Q: A tyrosine just past a short loop, on a face rich in arginine and lysine, marks this site on the regulatory protein RecX from Bacteroidota.
The target is: MNTKRTGYLDEKIALVRAQRLCSRREKCISEVRKDLVRWNVDPGSMEEIVKTLVRQGYIDEERYAVTFARDRVHLNRWGLRKVEYALKSKGISASNIKKAIDEVRELVSLESICDLMEKKARSVKYSNPEELKVKLIRFGLSRGFTYDEVSAAVDIIIRR
The starting minibinder is: DDDDDEDDEFFDRYAFEVLEEKAEEAKKGSPEEQKIMGEQLIELLAAMGVMTREEGRELFRLRSSESGLESALEELMEIYEEFRRR

Computed backbone of the complex, before any changes:
Amino acid sequence: MNTKRTGYLDEKIALVRAQRLCSRREKCISEVRKDLVRWNVDPGSMEEIVKTLVRQGYIDEERYAVTFARDRVHLNRWGLRKVEYALKSKGISASNIKKAIDEVRELVSLESICDLMEKKARSVKYSNPEELKVKLIRFGLSRGFTYDEVSAAVDIIIRR
Amino acid sequence: DDDDDEDDEFFDRYAFEVLEEKAEEAKKGSPEEQKIMGEQLIELLAAMGVMTREEGRELFRLRSSESGLESALEELMEIYEEFRRR
């Protein structure tokens, strides 16, 4: 009785639309699922659509994770902890997260963190060096660097 | 120029993890290491907005003199646990 779909987007139309979106920018499975839900695709069809996109290479979560990590570290100056957290929240497997982190680990250096912290120090308001230190530690942790990385960078900046 | 508005949600969760890691390290340290780690915990608590660095250093100094370094570290951890419950 209730096996008929009501108002669902056609499966072939949804697949073509999803292929177009994946061609414009990298998408992971969880992002595509959100799109399919938003388009009112039959839940029974969603897994087949995702499976087809993976088989065709439109979705590749290893490629997604590595691209995401590179973009965030290089363009947004994220630390590795923030990258890891964001990928986890997207449902990326632990194995693919590890691969992505390993690919970008060498892009995060003490010198690059110091450069970022120096720029922040020029723009932040503070009344004394101790206030500056607290603000820089907060900033560095908020970018996803480790405490040890942030502490080392802040010590260098304050000595200068 | 609000320098923490777009990262506040991530910061709260991550700072939590960092503080827990440093607290575990402090429990295992020598007296000299515990003093250093006490300062690190104070810095983290200040970065989290729990207290000022001045307040934390004074508390740590007083408790260290009254009951020793381990007791002072435990109190910093208790303050953190109380903050966490909010």
């Amino acid at each position: 009785m209730n096996t008929k779909r009501t108002g669902y987007l056609d499966e072939k139309i949804a697949l073509v639309r999803a292929q177009r979106l994946c061609s414009r920018r990298e998408k992971c499975i969880s992002e595509v699922r959100k799109d399919l839900v938003r388009w009112n695709v039959d839940p029974g069809s969603m897994e087949e659509i995702v499976k087809t996109l993976v088989r065709q290479g439109y979705i590749d979560e290893e490629r997604y994770a590595v691209t995401f990590a590179r973009d965030r570290v290089h363009l947004n100056r994220w630390g590795l902890r923030k990258v890891e957290y964001a990928l986890k929240s997207k449902g990326i497997s632990a194995s693919n997260i590890k691969k992505a982190i390993d690919e970008v680990r060498e892009l995060v250096s003490l010198e690059s963190i110091c450069d970022l912290m120096e720029k922040k120090a020029r723009s932040v308001k503070y009344s004394n060096p101790e206030e500056l230190k607290v603000k820089l530690i907060r900033f560095g942790l908020s970018r996803g660097f480790t405490y040890d990385e942030v502490s080392a960078a802040v010590d260098i900046i304050i000595r200068r | 120029d609000d320098d923490d508005d777009e990262d506040d949600e991530f910061f709260d969760r991550y700072a939590f993890e960092v503080l827990e890691e440093k607290a575990e390290e402090a429990k295992k340290g020598s007296p000299e290491e515990q003093k250093i780690m006490g300062e690190q915990l104070i810095e983290l608590l200040a970065a989290m907005g729990v207290m000022t660095r001045e307040e934390g250093r004074e508390l740590f100094r007083l408790r260290s003199s009254e009951s020793g370094l381990e007791s002072a570290l435990e109190e910093l951890m208790e303050i953190y646990e109380e903050f966490r419950r909010r």
How do they meet?

A: That tyrosine, target Y147, lies against the binder's first two helices, while binder F10, F11 and Y14 cover the target around L141. All structures here are models, and every verdict on binding is a prediction drawn from them, not a measurement. Mutations are always in the binder, and the partners named for them belong to the target.

Q: What comes of D3->E, E21->S, K27->L and R57->L, at positions with no steady target contact?

A: The set is computed to be favorable and becomes the best design so far. The new residues make no steady contact either, and binder K22 loses its salt bridge to target D148. The contacts do not explain the gain.

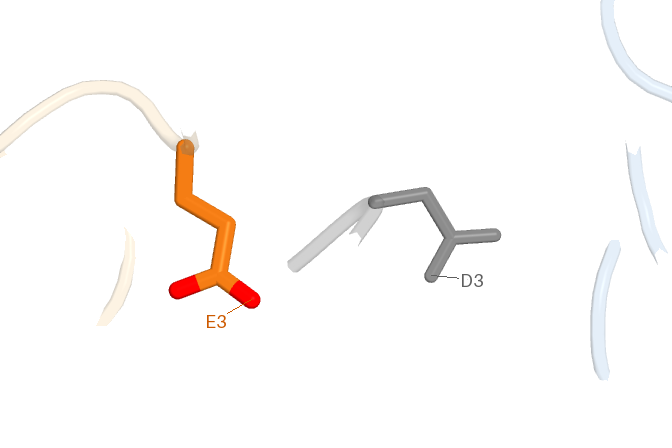
D3->E, with no target residue nearby; close-ups show old side chains gray, new ones orange and target residues blue. Dashes in these pictures mark polar contacts in a single prediction; only those that persist from model to model count as bonds in the text.

Q: On that background, what about Y14->N and R53->Q? Y14, in helix 1, touches R81, L141, G144 and F145 and hydrogen-bonds to the F145 backbone. R53, in helix 3, rests on E130 and V134.

A: They are predicted to destabilize the complex greatly, and no reliable pose emerges. Asparagine probably cannot span the ring's contacts, though R53->Q may contribute.

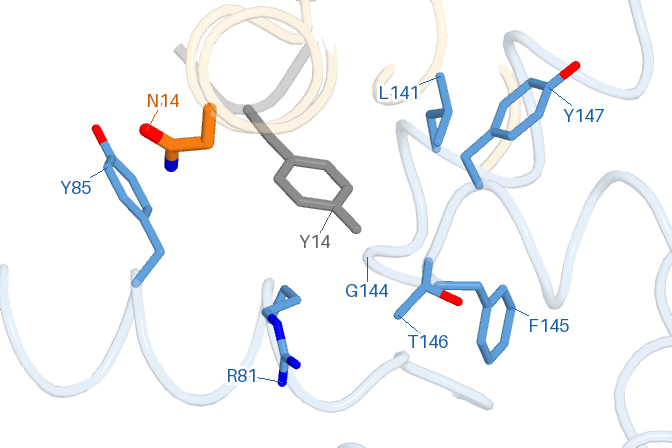
Y14->N beside target R81, L141, G144 and F145.

Q: And Y14->Q, V18->T, I36->E and R84->L? Y14 sits by the target loop, V18 touches Y147, and the others have no steady partner.

A: This is expected to be a far weaker binder. It docks differently, with Q14, T18 and E36 making no steady contact and L84 meeting target Y85. Losing the ring and a nonpolar neighbor may undo the original fit.

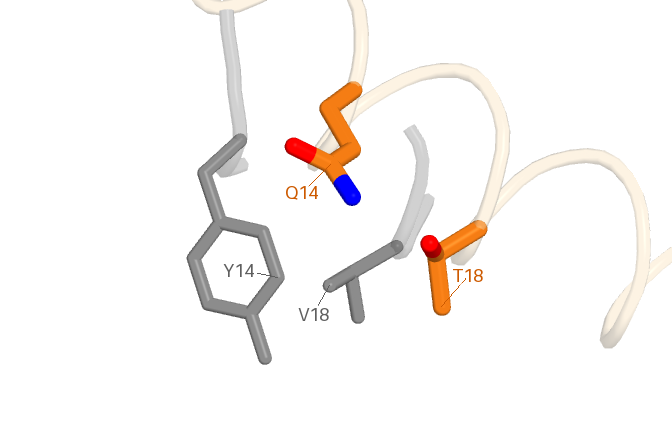
Y14->Q and V18->T, with no target residue close enough to draw.

Q: D7 forms a salt bridge with K82. E43, in helix 2, forms one with K133, touches I137 and hydrogen-bonds to Y147. How do D7->L and E43->Q fare?

A: The pair is predicted to be very harmful, leaving the binder's placement uncertain. Both remove negative charges facing lysines, a likely cost on this basic surface.

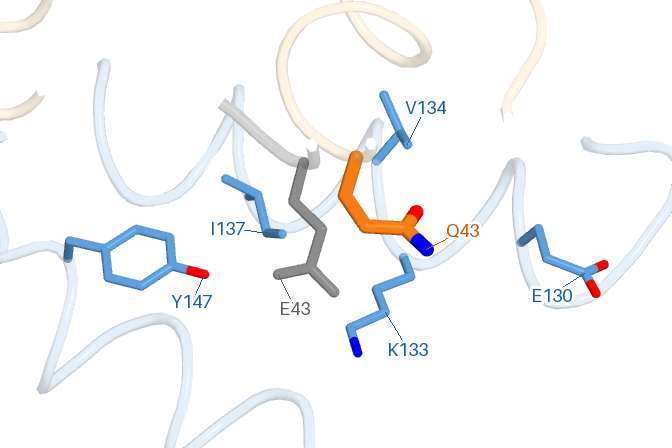
E43->Q near target K133, I137 and Y147.

Q: What of E9->R and K22->R, where E9 hydrogen-bonds to Y85 and K22 leans on Y147?

A: They are computed to be unfavorable. R22 keeps Y147 and adds a salt bridge to D148, but R9 only grazes Y85. The lost hydrogen bond or the added positive charge may outweigh that bridge.

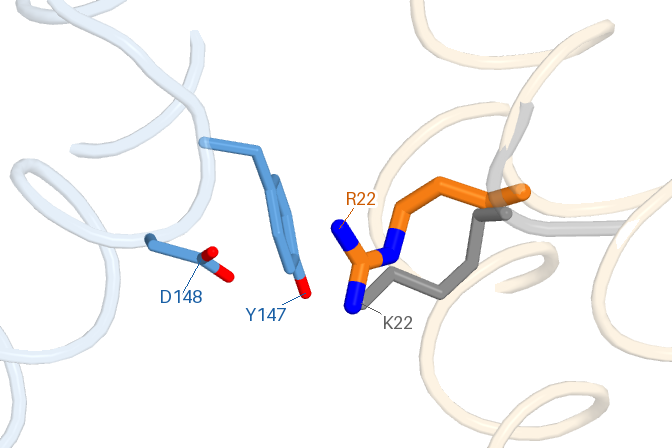
K22->R beside target Y147 and D148.

Q: Consider F11->T, E43->L, L44->Q and M48->F. F11 covers R138, L141 and S142, E43 pairs with K133, L44 touches Y147, and M48 brushes R138.

A: Together they are predicted to destabilize the complex severely, and no dependable arrangement is found. Nonpolar packing and a charge pair plausibly go at once.

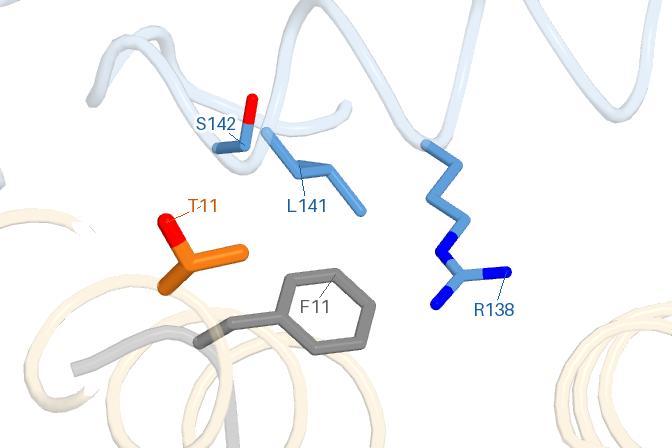
F11->T beside target R138, L141 and S142.

Q: F10 lies against R81, K82, Y85 and G144, beside F11 on L141, while D7 and E43 pair with lysines. What do D7->N, F10->L, F11->V and E43->H do?

A: A much weaker binder is expected, with no trustworthy pose. Smaller side chains probably cover less surface than the rings, and the acids are gone too.

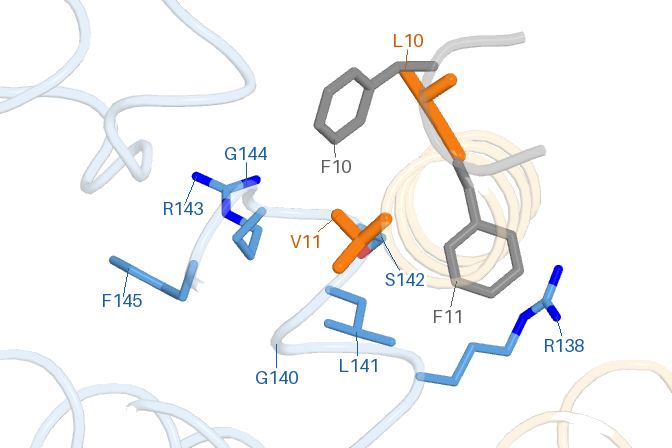
F10->L and F11->V near target R138, L141, S142 and G144.

Q: How about E9->D and F11->I, changing the hydrogen bond to Y85 and the ring on R138, L141 and S142?

A: These are predicted to be harmful. D9 hardly reaches Y85, and I11 keeps L141 and S142 but loses R138. Binder A46 also leaves target V134, although K22 regains D148. Shorter reach may be the problem at either position.

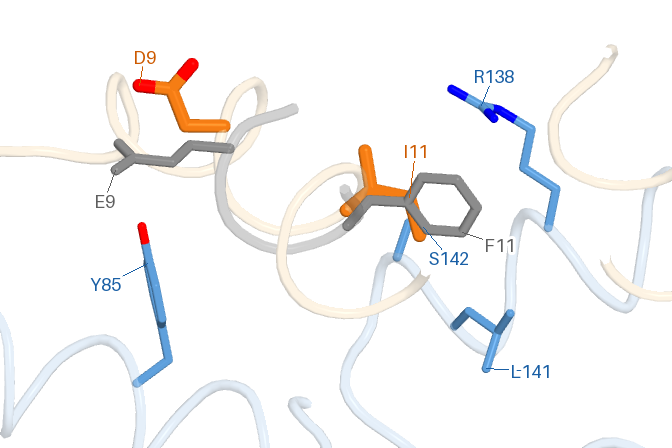
F11->I and E9->D with target Y85, R138, L141 and S142.

Q: What follows from D7->L, F10->D, Y14->V and Q40->Y? D7 pairs with K82, both rings touch R81 and G144, and Q40 meets Y147.

A: The combination is computed to be highly unfavorable, and the model cannot place the binder with confidence. Stripping aromatic cover from the target loop is a likely cause.

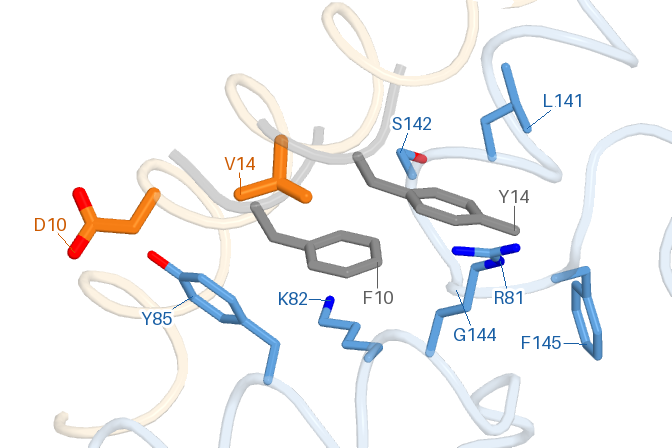
Y14->V and F10->D near target R81, Y85, L141 and G144.

Q: And D7->F with F10->A, replacing the K82 salt bridge and the ring against R81, K82 and Y85?

A: They are predicted to be very harmful, with no convincing docking. A ring one helical turn away apparently cannot make up for losing both F10 and the charge.

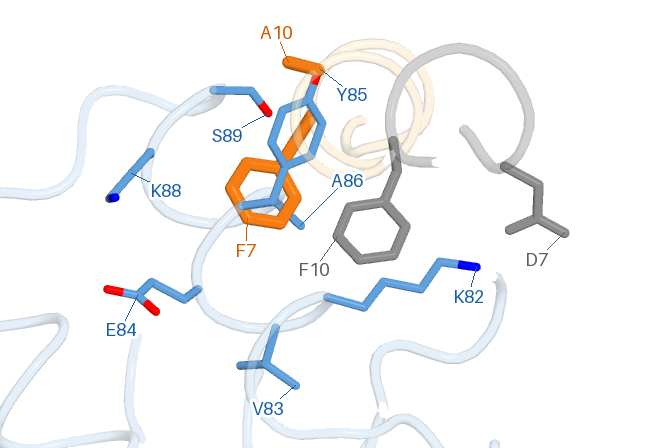
D7->F and F10->A near target K82 and Y85.

Q: What about F11->L and A46->R, where F11 covers R138, L141 and S142 and A46 touches V134?

A: This design is expected to be a weaker binder. Yet L11 keeps the same partners, R46 keeps V134 and bridges to E130, and K22 regains D148. Binder R53 loses E130, so the arginines may compete, or leucine may fit less snugly than a ring.

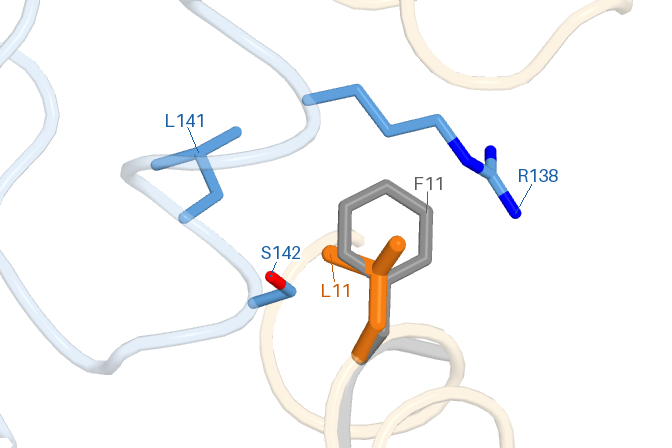
F11->L against target R138, L141 and S142.

Q: A47 nestles against I137 and R138, its backbone hydrogen-bonded to R138, which M48 just skims. What happens with A47->R and M48->S?

A: They are predicted to destabilize the complex greatly, and no pose is reliable. Arginine probably crowds this close approach and repels R138, though M48->S is not tested alone.

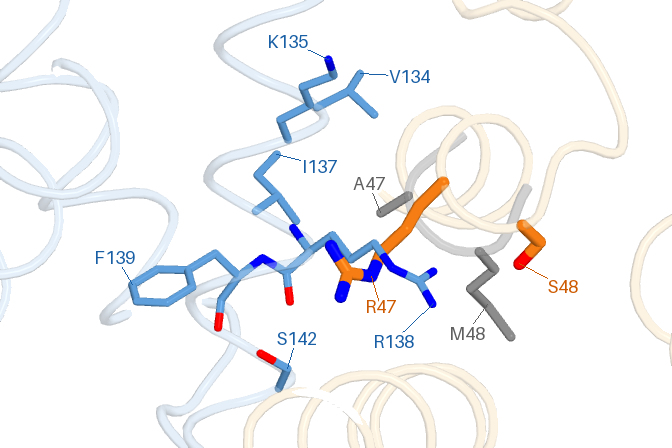
A47->R and M48->S near target V134, I137 and R138.

Q: How do E43->D and R53->L fare? E43 contacts K133, I137 and Y147, and R53 contacts E130 and V134.

A: The pair is predicted to be helpful and is carried forward as the best design so far. D43 keeps the K133 salt bridge and the I137 contact without the Y147 hydrogen bond, and L53 touches only E130. Keeping the acid while shedding a positive charge near K133 may help, but neither mutation is isolated.

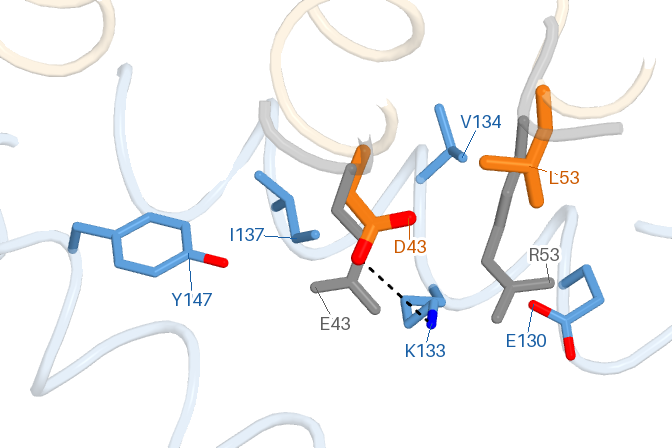
E43->D and R53->L with target E130, K133, V134, I137 and Y147.

Q: From there, what of F10->Y, Q40->R, L44->M and L53->F? F10 lies between Y85 and the loop, Q40 and L44 touch Y147, and L53 touches E130.

A: They are computed to be strongly unfavorable, with the pose left in doubt. Added bulk or the new positive charge could be responsible.

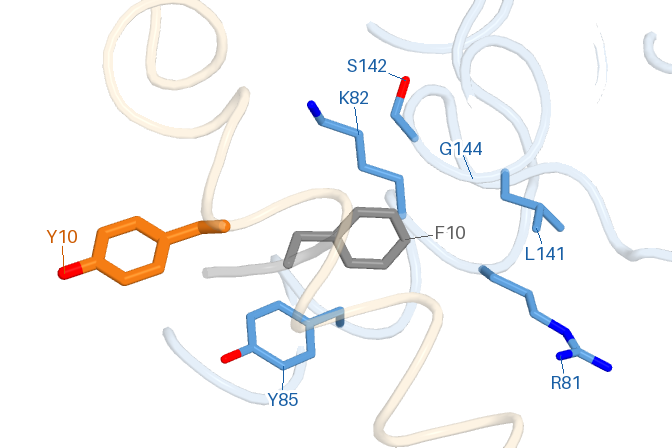
F10->Y among target R81, K82, Y85, S142 and G144.

Q: And F10->M, Q40->E, D43->A and A46->F, at residues touching Y85, Y147, K133 and V134 respectively?

A: A far weaker binder is expected, without a credible pose. The ring and the K133 charge pair are removed, and F46 may crowd V134.

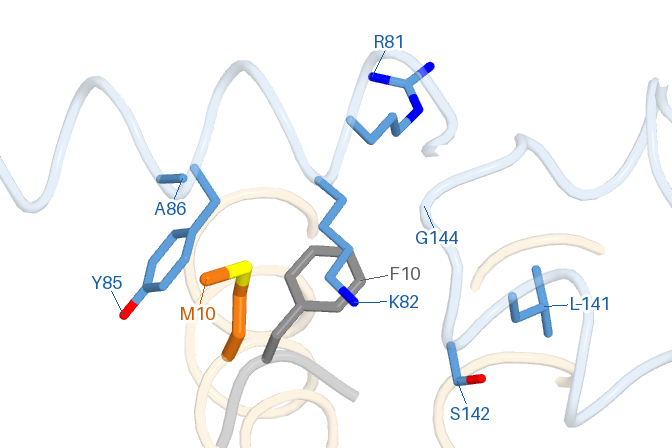
F10->M among target R81, K82, Y85, S142 and G144.

Q: Which design is best overall?

A: The one carrying D3->E, E21->S, K27->L, R57->L, E43->D and R53->L, which is expected to be a much stronger binder than the start and has a confidently modelled interface.
Its sequence is: DDEDDEDDEFFDRYAFEVLESKAEEALKGSPEEQKIMGEQLIDLLAAMGVMTLEEGLELFRLRSSESGLESALEELMEIYEEFRRR

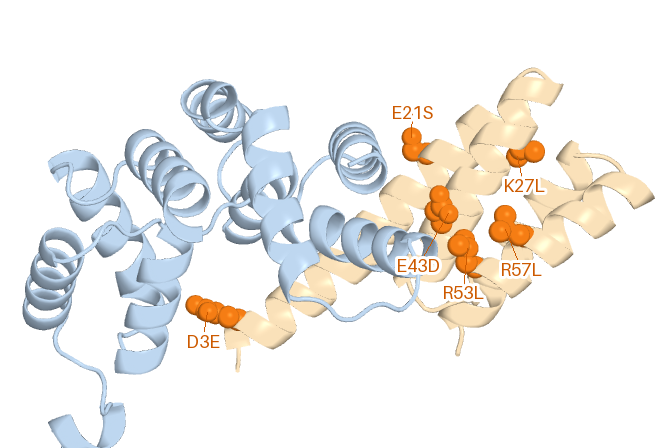
The final complex, with the target pale blue, the binder pale orange and side chains that differ from the start as orange spheres.

Q: What does this target want from a binder?

A: The predictions favor aromatic residues on helix 1: F10 against target R81, K82 and Y85, F11 over R138, L141 and S142, and Y14 reaching the F145 backbone. They favor acids at binder positions 7 and 43, facing K82 and K133, and small alanines at 46 and 47 against the target helix. Binder V18, K22, Q40 and L44 surround target Y147, and leucine is accepted at 53.

Because mutations come in groups, each preference is an inference. The predictions argue against replacing the rings, neutralizing those acids, enlarging the alanines, or adding arginine for the sake of a salt bridge at the rim.